# Residue changes in a minibinder against bacterial phosphoglycerate mutase

Target, phosphoglycerate mutase (2,3-diphosphoglycerate-dependent): MQLVLNGWHKNVQIFTDSRIRERDYGDLTGLNKDALARIDPKDFELWHRSYDTPPPNGESIKNVEVRVLDFLNEIIPTWEKDDIIFISTHGNSIRPMRRYFEHLSIPEMCSFEHAPGKIYSYNI

Starting minibinder, the first reference: NDDDFDDGIKMYMLDYPEEGDVNSLIERFEELIRETPPKSMLGRALRLGLRALRERARELEEEERRRQ

Modelled complex:
């Protein structure tokens, strides 16, 4: 879900966009990640924090970044001076957004721990 | 522009529960408002966002009622 406030004005836009949805885990969807790490730790390590290795039939972090950047490239030009933007999204879509706004390296993007409830603030 | 000497775009990004429903976001905004100084830029932004979310929730409830 995306919440867009048009400055301090009363014309508020609220919409959702599939490009900022949760990372698709493919065949591993709904499985417990701790159990997966115990059963096949080598395979889990290959895809879980890797930039370009997807789970079977799923998305890598790189795949998520591609669609998140496509979203940002479309919507950022529509933002106007004095707009207030709230973006509510999932942890693996937050990674490429932080990389975009904070200029994180790929390793930093893939490895940071997202604290539940943390708000990231940017003055653009 | 009193306390808006900063004329940039202000963006706030937060995680969200798996279900991106409006009522869950309302509860989150209410919690954040209680923890945020009311005169801060974030505090003002959160109150505007909460009003918009509540209005959207009412619209969705009205739409659901018309379908029944």
């Amino acid at each position: 879900m995306q919440l867009v406030l048009n400055g301090w004005h009363k014309n508020v836009q609220i919409f959702t966009d599939s490009r900022i949805r949760e990372r698709d885990y493919g065949d591993l969807t709904g499985l417990n990640k701790d159990a997966l790490a115990r059963i096949d730790p080598k395979d889990f390590e290959l895809w879980h924090r890797s930039y370009d290795t997807p789970p079977p039939n799923g998305e890598s972090i790189k795949n998520v970044e591609v669609r998140v950047l496509d979203f940002l490239n479309e919507i950022i030009p529509t933002w106007e001076k004095d707009d207030i933007i709230f973006i509510s999204t999932h942890g693996n879509s937050i990674r490429p957004m932080r990389r975009y706004f904070e200029h994180l390296s790929i390793p930093e993007m893939c490895s940071f721990e997202h604290a539940p409830g943390k708000i990231y603030s940017y003055n653009i | 522009n009193d306390d808006d000497f900063d004329d940039g775009i202000k963006m706030y990004m937060l995680d969200y529960p798996e279900e991106g429903d409006v009522n869950s976001l309302i509860e989150r905004f209410e919690e954040l408002i209680r923890e945020t100084p009311p005169k801060s830029m974030l505090g003002r932004a959160l109150r505007l966002g909460l009003r918009a979310l509540r209005e959207r929730a009412r619209e969705l409830e009205e739409e659901e009622r018309r379908r029944q």

All structures and binding effects described here are computed, not measured, and only experiments could confirm them.

## The second helix and the end of the strand

Design 1 applies E18->H, R44->N and A52->Q to the starting binder. E18, in a loop, has no steady target contact. On helix 2, R44 lies against target W8 and A52 against target V12. For this binder, the three changes together are predicted to hinder binding, so the reference stands. H18 only grazes target M1 and S88, N44 touches nothing steadily, and Q52 keeps V12. Binder L48 also loses W8. Asparagine is shorter than arginine, which may explain the lost contact at W8.

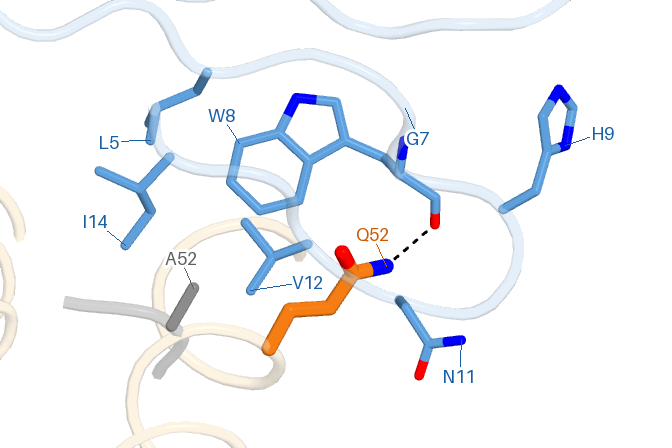
Close-up of A52->Q near target V12 and I14, with the old side chain gray, the new one orange and the target's residues blue. These views use one predicted model apiece and draw its polar contacts as dashes; a bond that most other predictions lack is treated as absent in the text.

Design 2 applies L14->G and L48->R to the same reference. L14, on the binder's strand, packs on target S88 and pairs through its backbone with I87 and T89; L48, on helix 2, packs on W8. Predicted consequence of the pair: weakened binding, and neither change is kept. The modelled binder sits in a different pose, with G14 loosely near target D17, I20 and R21, and R48 reaching V12 and the backbone of K10. Glycine has no side chain to pack, a likely reason for the lost anchorage.

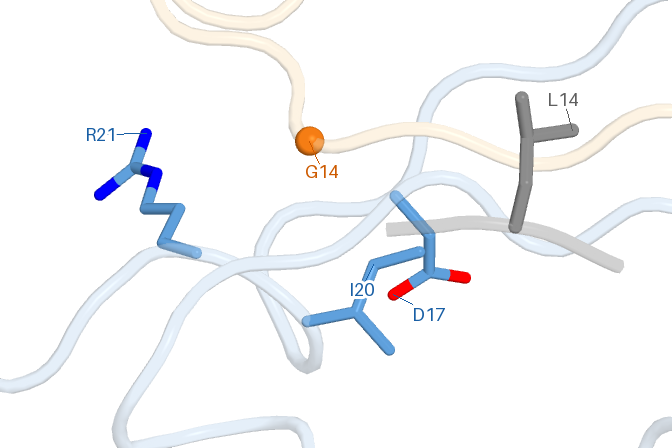
Close-up of L14->G, the old binder laid onto the new pose, with target D17, I20 and R21.

## The strand and its flanking loop

Design 3 applies D7->E, M11->L and L32->H, again to the starting binder. D7, in the loop before the strand, forms a salt bridge with target K81. M11, on the strand, packs among W79, I85, I87, F101, Y122 and I124, and L32, on helix 1, packs on I119. If this trio is tested, the prediction is that it comes out ahead of the reference; all three changes are carried forward. L11 keeps every contact of M11. H32 still packs on I119 and its side chain now hydrogen-bonds to the backbone of G117, while E7 bonds to N123 through its own backbone. A polar side chain at 32 that still packs may help, but the three effects are not separated.

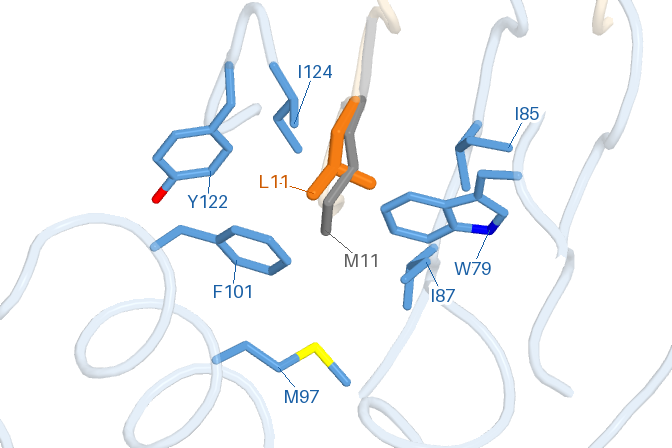
Close-up of M11->L among target W79, I85, I87, F101, Y122 and I124.

Design 4 applies L14->E and G49->A to the new reference. L14 now packs on target F86, S88 and I119, with backbone pairing to I87 and T89; G49, on helix 2, comes only loosely near L5 and F86. With both installed, the binder is expected to prove inferior, and the reference is unchanged. E14 keeps the backbone pairing and hydrogen-bonds to S88, but no longer packs on F86 or I119. A49 gains packing on F86. A charged side chain probably suits this greasy spot poorly.

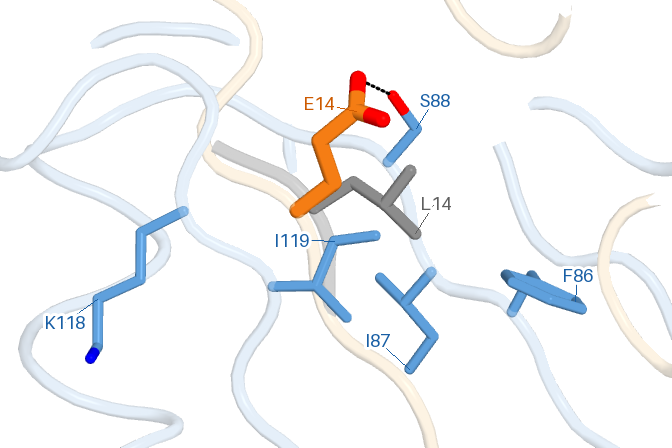
Close-up of L14->E beside target F86, S88 and I119.

Design 5 applies E7->V, Y12->F and V22->M. E7 holds target N123 through its backbone. Y12, on the strand, packs on I84, F86, I119 and S121 and pairs through its backbone with I85 and I87. V22, on helix 1, packs on M1. For this binder, the combination is predicted to hinder binding, and none of it is kept. F12 retains every listed contact, V7 is left only loosely near K81, D82 and N123, and M22 loses M1. Removing the negative charge near K81 is one plausible cost.

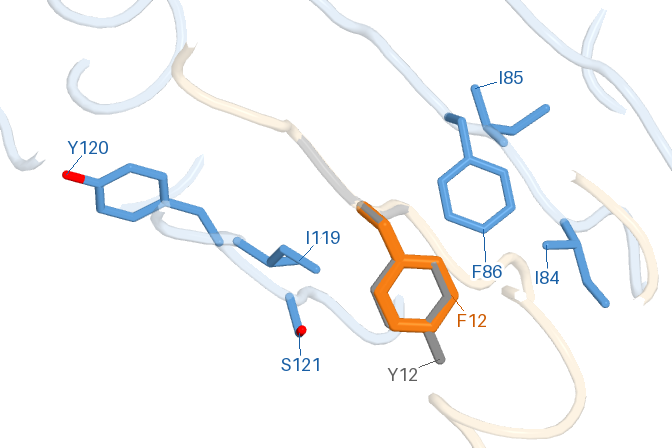
Close-up of Y12->F against target I84, F86, I119 and S121.

Design 6 applies L14->A, L42->D and G49->D. L14 has the contacts described for design 4, L42 on helix 2 packs on target I119, and G49 has only loose contact. Predicted consequence of the three: strongly weakened binding, so the reference stays. A14 keeps its backbone pairing but loses all side-chain packing. D42 moves from I119 to W8, and D49 lies loosely near G7, W8 and K10. Trading greasy bulk for a small side chain and two charges likely costs contact with F86 and I119.

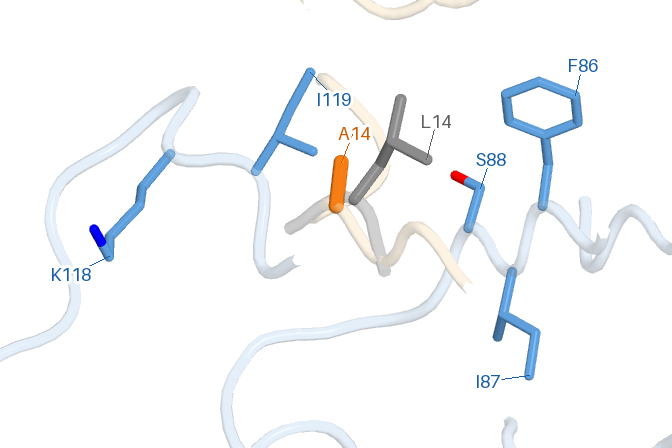
Close-up of L14->A near target F86, S88 and I119.

Design 7 applies K10->L and A52->I. K10, on the strand, pairs through its backbone with target D83 and I85, packs on I84 and N123, and also hydrogen-bonds to N123. A52 packs on V12. If tested, this pair should, by prediction, come out behind the reference, which is retained. L10 keeps the pairing and the packing but not the hydrogen bond to N123; I52 still packs on V12. Leucine cannot replace that polar contact, which may matter here.

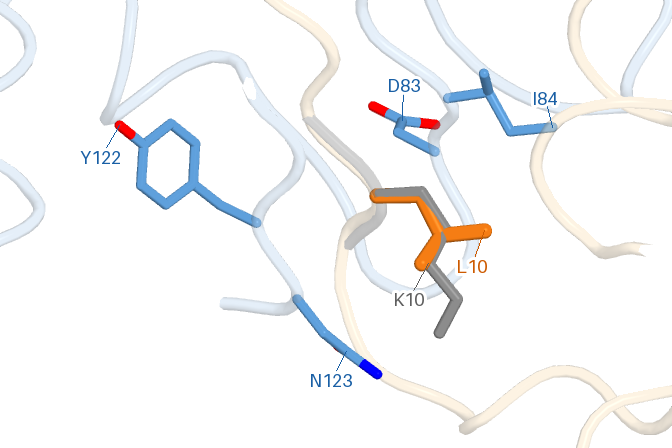
Close-up of K10->L near target D83, I84 and N123.

Design 8 applies F5->W and D15->E. F5, in the loop, has no steady target contact. D15, at the strand's end, packs on target I94, hydrogen-bonds to the backbone of G91 with its side chain, and pairs through its backbone with G117 and K118. With both installed, the binder is predicted to prove equivalent, and the reference is left as it was. W5 still touches nothing steadily, and E15 keeps only packing on G91. The contacts alone would not suggest a tie; the retained negative charge may contribute.

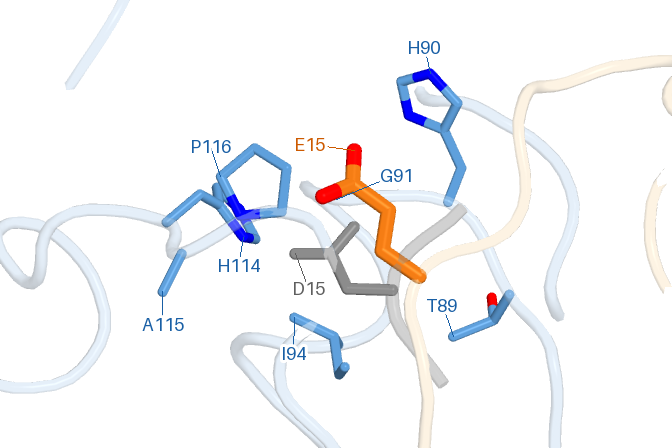
Close-up of D15->E near target G91, I94 and H114.

## Helix packing and the neighbouring loops

Design 9 applies G20->V and A45->M. G20, in a loop, pairs through its backbone with target M1, and A45, on helix 2, packs on I84 and F86. For this binder, the two changes are predicted to hinder binding, and neither is kept. V20 only skims M1 and S88, while M45 holds I84 but loses F86, as does binder L46. Methionine is much larger than alanine and may crowd this part of the helix.

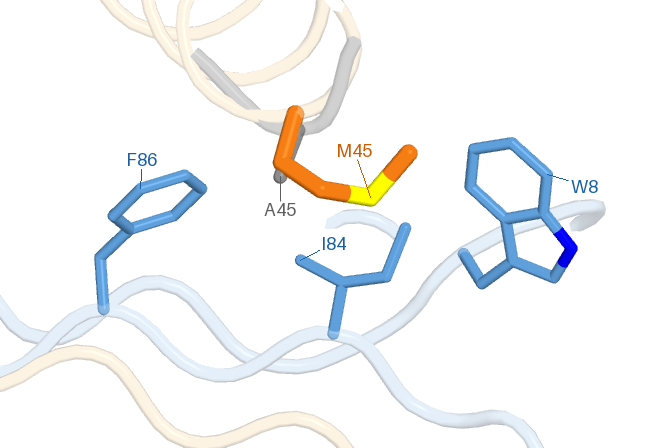
Close-up of A45->M near target I84 and F86.

Design 10 applies F29->M and L42->F. F29, on helix 1, packs on target F86; L42 packs on I119. Predicted consequence of the pair: weakened binding, so the reference remains. M29 and F42 still pack on the same two residues, so the contacts do not explain the result. Loss of the aromatic ring facing F86 is one possibility.

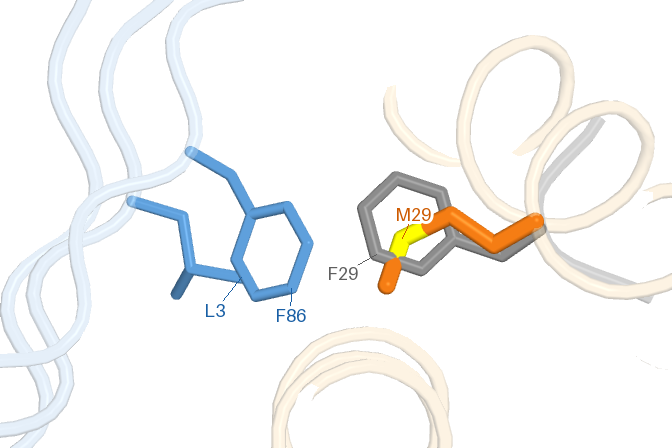
Close-up of F29->M against target F86.

Design 11 applies K10->N and E19->W. K10 has the contacts given for design 7, and E19, in a loop, is only loosely near target M1 and H90. If tested, the pair should, by prediction, come out level with the reference, which is not replaced. N10 keeps its backbone pairing and the hydrogen bond to N123 but gives up packing on I84 and N123. W19 packs on M1 and Q2. Keeping a polar group at 10 may offset the shorter side chain.

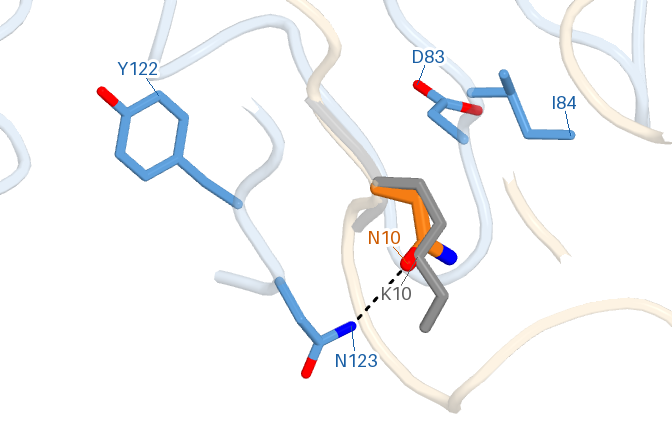
Close-up of K10->N near target D83, I84 and N123.

## The strand core and its supports

Design 12 applies F5->H, I9->V and L14->T. F5 has no steady target contact. I9, at the start of the strand, packs on target W79 and E80 and pairs through its backbone with I124, while L14 has its usual contacts. With all three installed, the binder is predicted to prove far inferior, and the reference holds. The pose is different: V9 pairs with target N11 and Q13, and T14 meets R21. Smaller side chains at 9 and 14 may anchor the strand less firmly, though their shares cannot be separated.

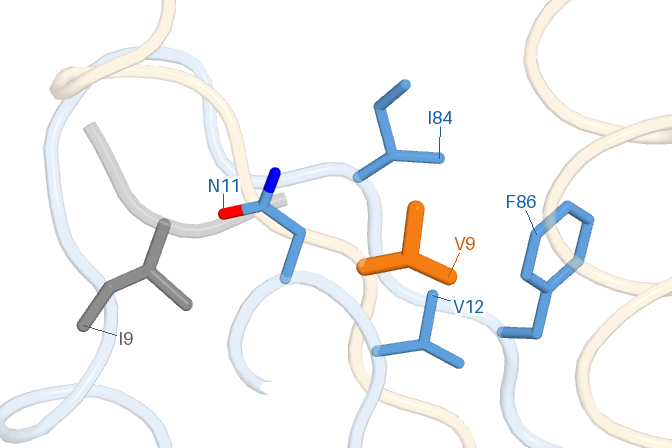
Close-up of I9->V, the old binder laid onto the new pose, with target N11, V12 and F86.

Design 13 applies E7->A and A45->V. E7 contacts target N123 through its backbone, and A45 packs on I84 and F86. For this binder, the pair is predicted to hinder binding severely, and it is not carried forward. A7 only skirts D82, and V45 loses F86. Binder D15 gains H114, evidently without compensating. Loss of negative charge near K81 and added bulk at 45 are both plausible causes.

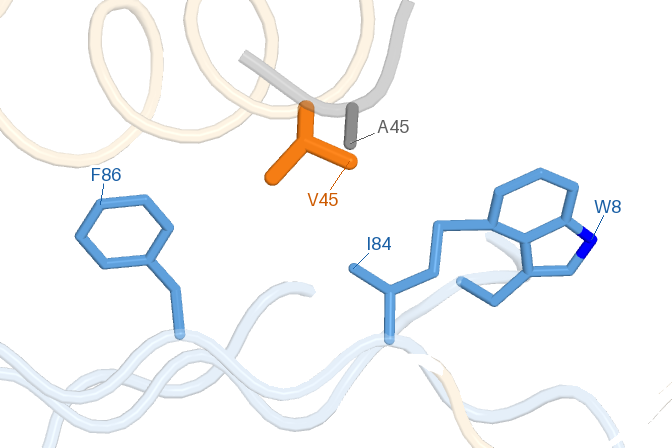
Close-up of A45->V near target I84 and F86.

Design 14 applies M13->Q and R56->Q. M13, on the strand, packs among target I94, M97, F101, Y120 and Y122 and pairs through its backbone with Y120. R56, on helix 2, packs on I14. Predicted consequence of the two: greatly weakened binding, so the reference stays. Q13 keeps the pairing but packs only on M97, while Q56 still packs on I14. A polar amide is probably a poor match for the greasy pocket around 13.

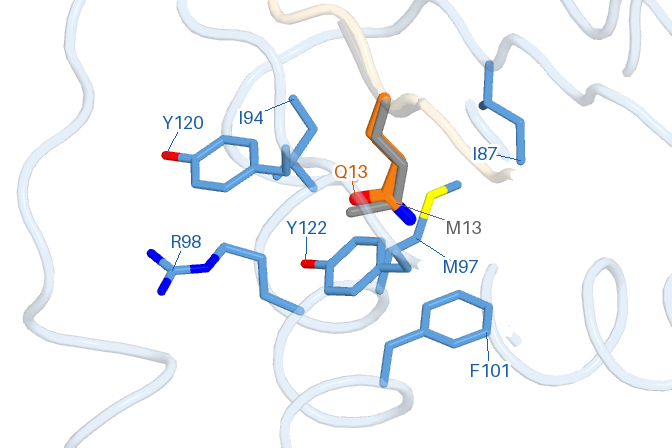
Close-up of M13->Q among target I94, M97, F101, Y120 and Y122.

Design 15 applies L11->A, Y12->A and L14->A. These strand residues supply much of the packing: L11 on the W79, I85, I87, F101, Y122 and I124 cluster, Y12 on I84, F86, I119 and S121, and L14 on F86, S88 and I119. If tested, the triple change should, by prediction, come out far behind the reference, which stands. No placement of the binder is modelled reliably enough to read new contacts. Removing three large side chains at once probably leaves too little to hold the strand.

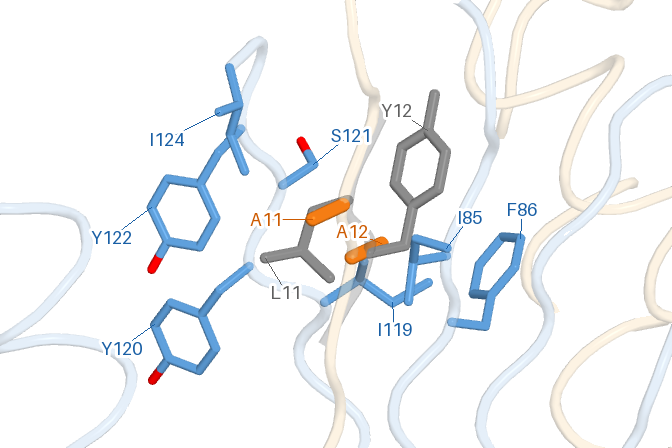
Close-up of L11->A and Y12->A near target I85, F86, I119, S121 and Y122.

Design 16 applies G8->H and K10->L. G8, in the loop, lies loosely near target D82, D83, N123 and I124, and K10 has its usual contacts. With both installed, the binder is predicted to prove inferior, and neither is kept. H8 gains backbone pairing with D82 and packs on N123, but L10 loses both its packing on and its hydrogen bond to N123. As in design 7, a greasy side chain at 10 cannot supply that polar contact.

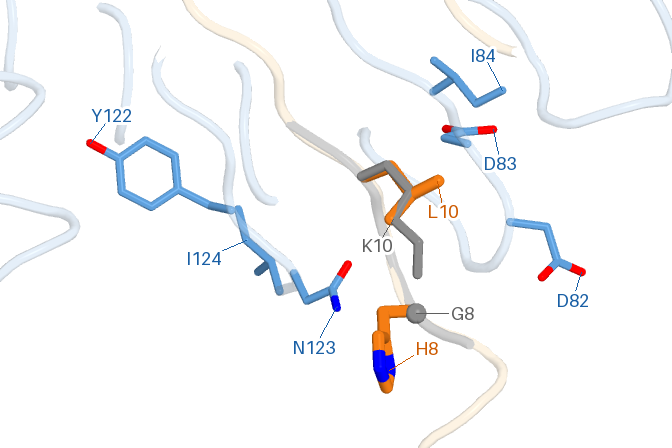
Close-up of G8->H and K10->L near target D82, D83, I84 and N123.

Design 17 applies F5->M, L14->M and L53->P. F5 has no steady target contact, L14 packs on target F86, S88 and I119, and L53, on helix 2, packs on L3. For this binder, the three changes are predicted to hinder binding, and the reference is kept. M5 merely brushes W8, M14 loses I119, and P53 trades L3 for I14. Proline generally disrupts helices, so P53 is a likely contributor, though not an isolated one.

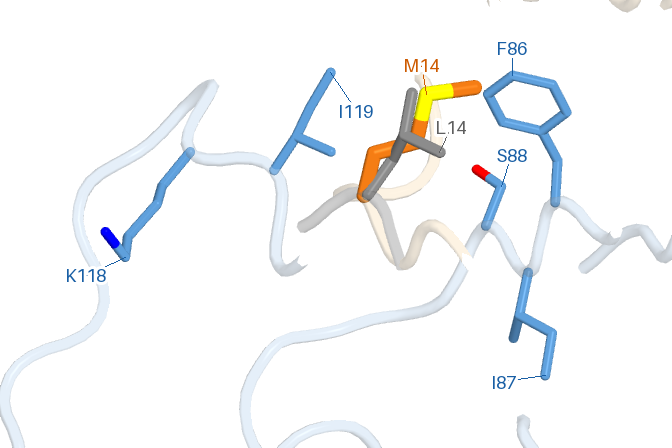
Close-up of L14->M near target F86, S88 and I119.

Design 18 applies M13->I and E18->Q. M13 packs on target I94, M97, F101, Y120 and Y122, and E18 lies loosely near H90. Predicted consequence of the pair: strengthened binding, and both changes enter the reference. I13 keeps its backbone pairing and all its packing except that on Y120; Q18 has no steady contact. Binder D15 now reaches H114 with its side chain and S88 with its backbone. Isoleucine is greasy and compact, which may suit this pocket.

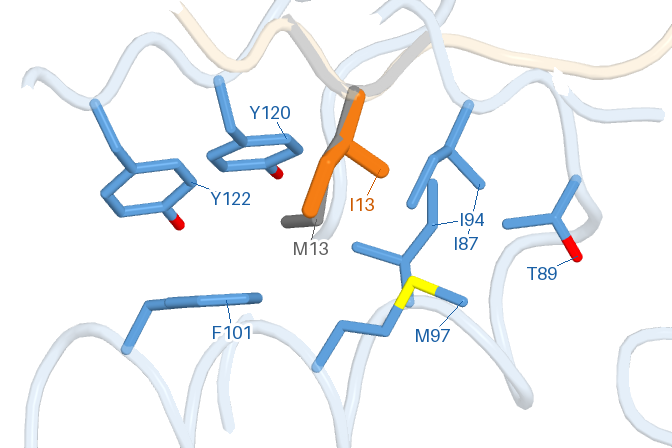
Close-up of M13->I among target I94, M97, F101, Y120 and Y122.

Design 19 applies L14->G and L48->R to this newer reference. L14 packs on target F86 and S88 with backbone pairing to I87 and T89, and L48 packs on H9. If tested, the pair should, by prediction, come out far behind the reference, which is unchanged. The pose shifts: G14 is only loosely near D17, S18, I20, R21 and S88, R48 packs on W8, and binder I13 loses I94. As in design 2, the missing side chain at 14 is a likely cause.

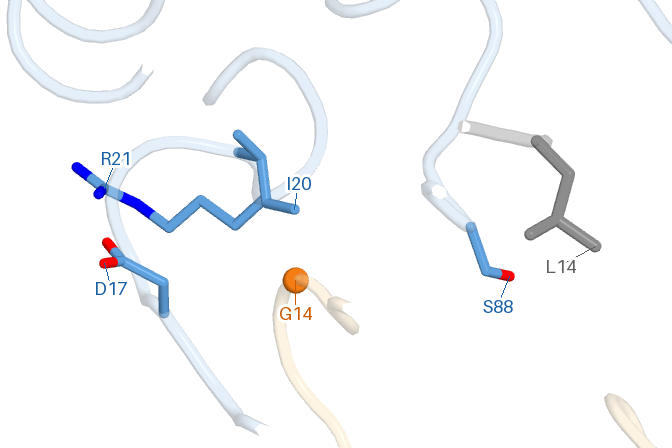
Close-up of L14->G, the old binder laid onto the new pose, with target D17, I20, R21 and S88.

## The assembled interface

The best predicted binder is design 18, which carries D7->E, M11->L, L32->H, M13->I and E18->Q: NDDDFDEGIKLYILDYPQEGDVNSLIERFEEHIRETPPKSMLGRALRLGLRALRERARELEEEERRRQ

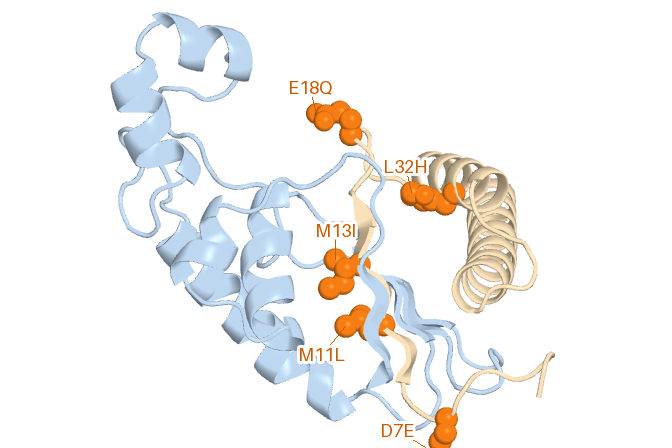
The whole final complex, target pale blue and binder pale orange, with the side chains that differ from the start as orange spheres.

## What this target wants from a binder

The predictions favor a strand, residues 9 to 15, paired with the target's exposed strand edges and filled with greasy side chains. Leucine serves well at 11 and isoleucine at 13, facing the target's W79, I94, M97, F101 and Y122. Position 14 wants leucine: every design replacing it is predicted worse, though always alongside other changes. Y12 is best left in place, on thinner evidence.

Around the strand, polarity matters. An acid at 7 suits target K81. Position 10 favors a side chain that can hydrogen-bond to N123; lysine and asparagine do, leucine does not. An acid at 15 is favored, with aspartate and glutamate computed as level.

On the helices, the predictions favor a small alanine at 45, phenylalanine at 29 and leucine at 42, while histidine at 32 is compatible with G117 and I119. Best avoided are glycine, charge or lost bulk at 14, a polar amide at 13, and larger side chains at 45. Since the changes came in groups, each lesson remains an inference.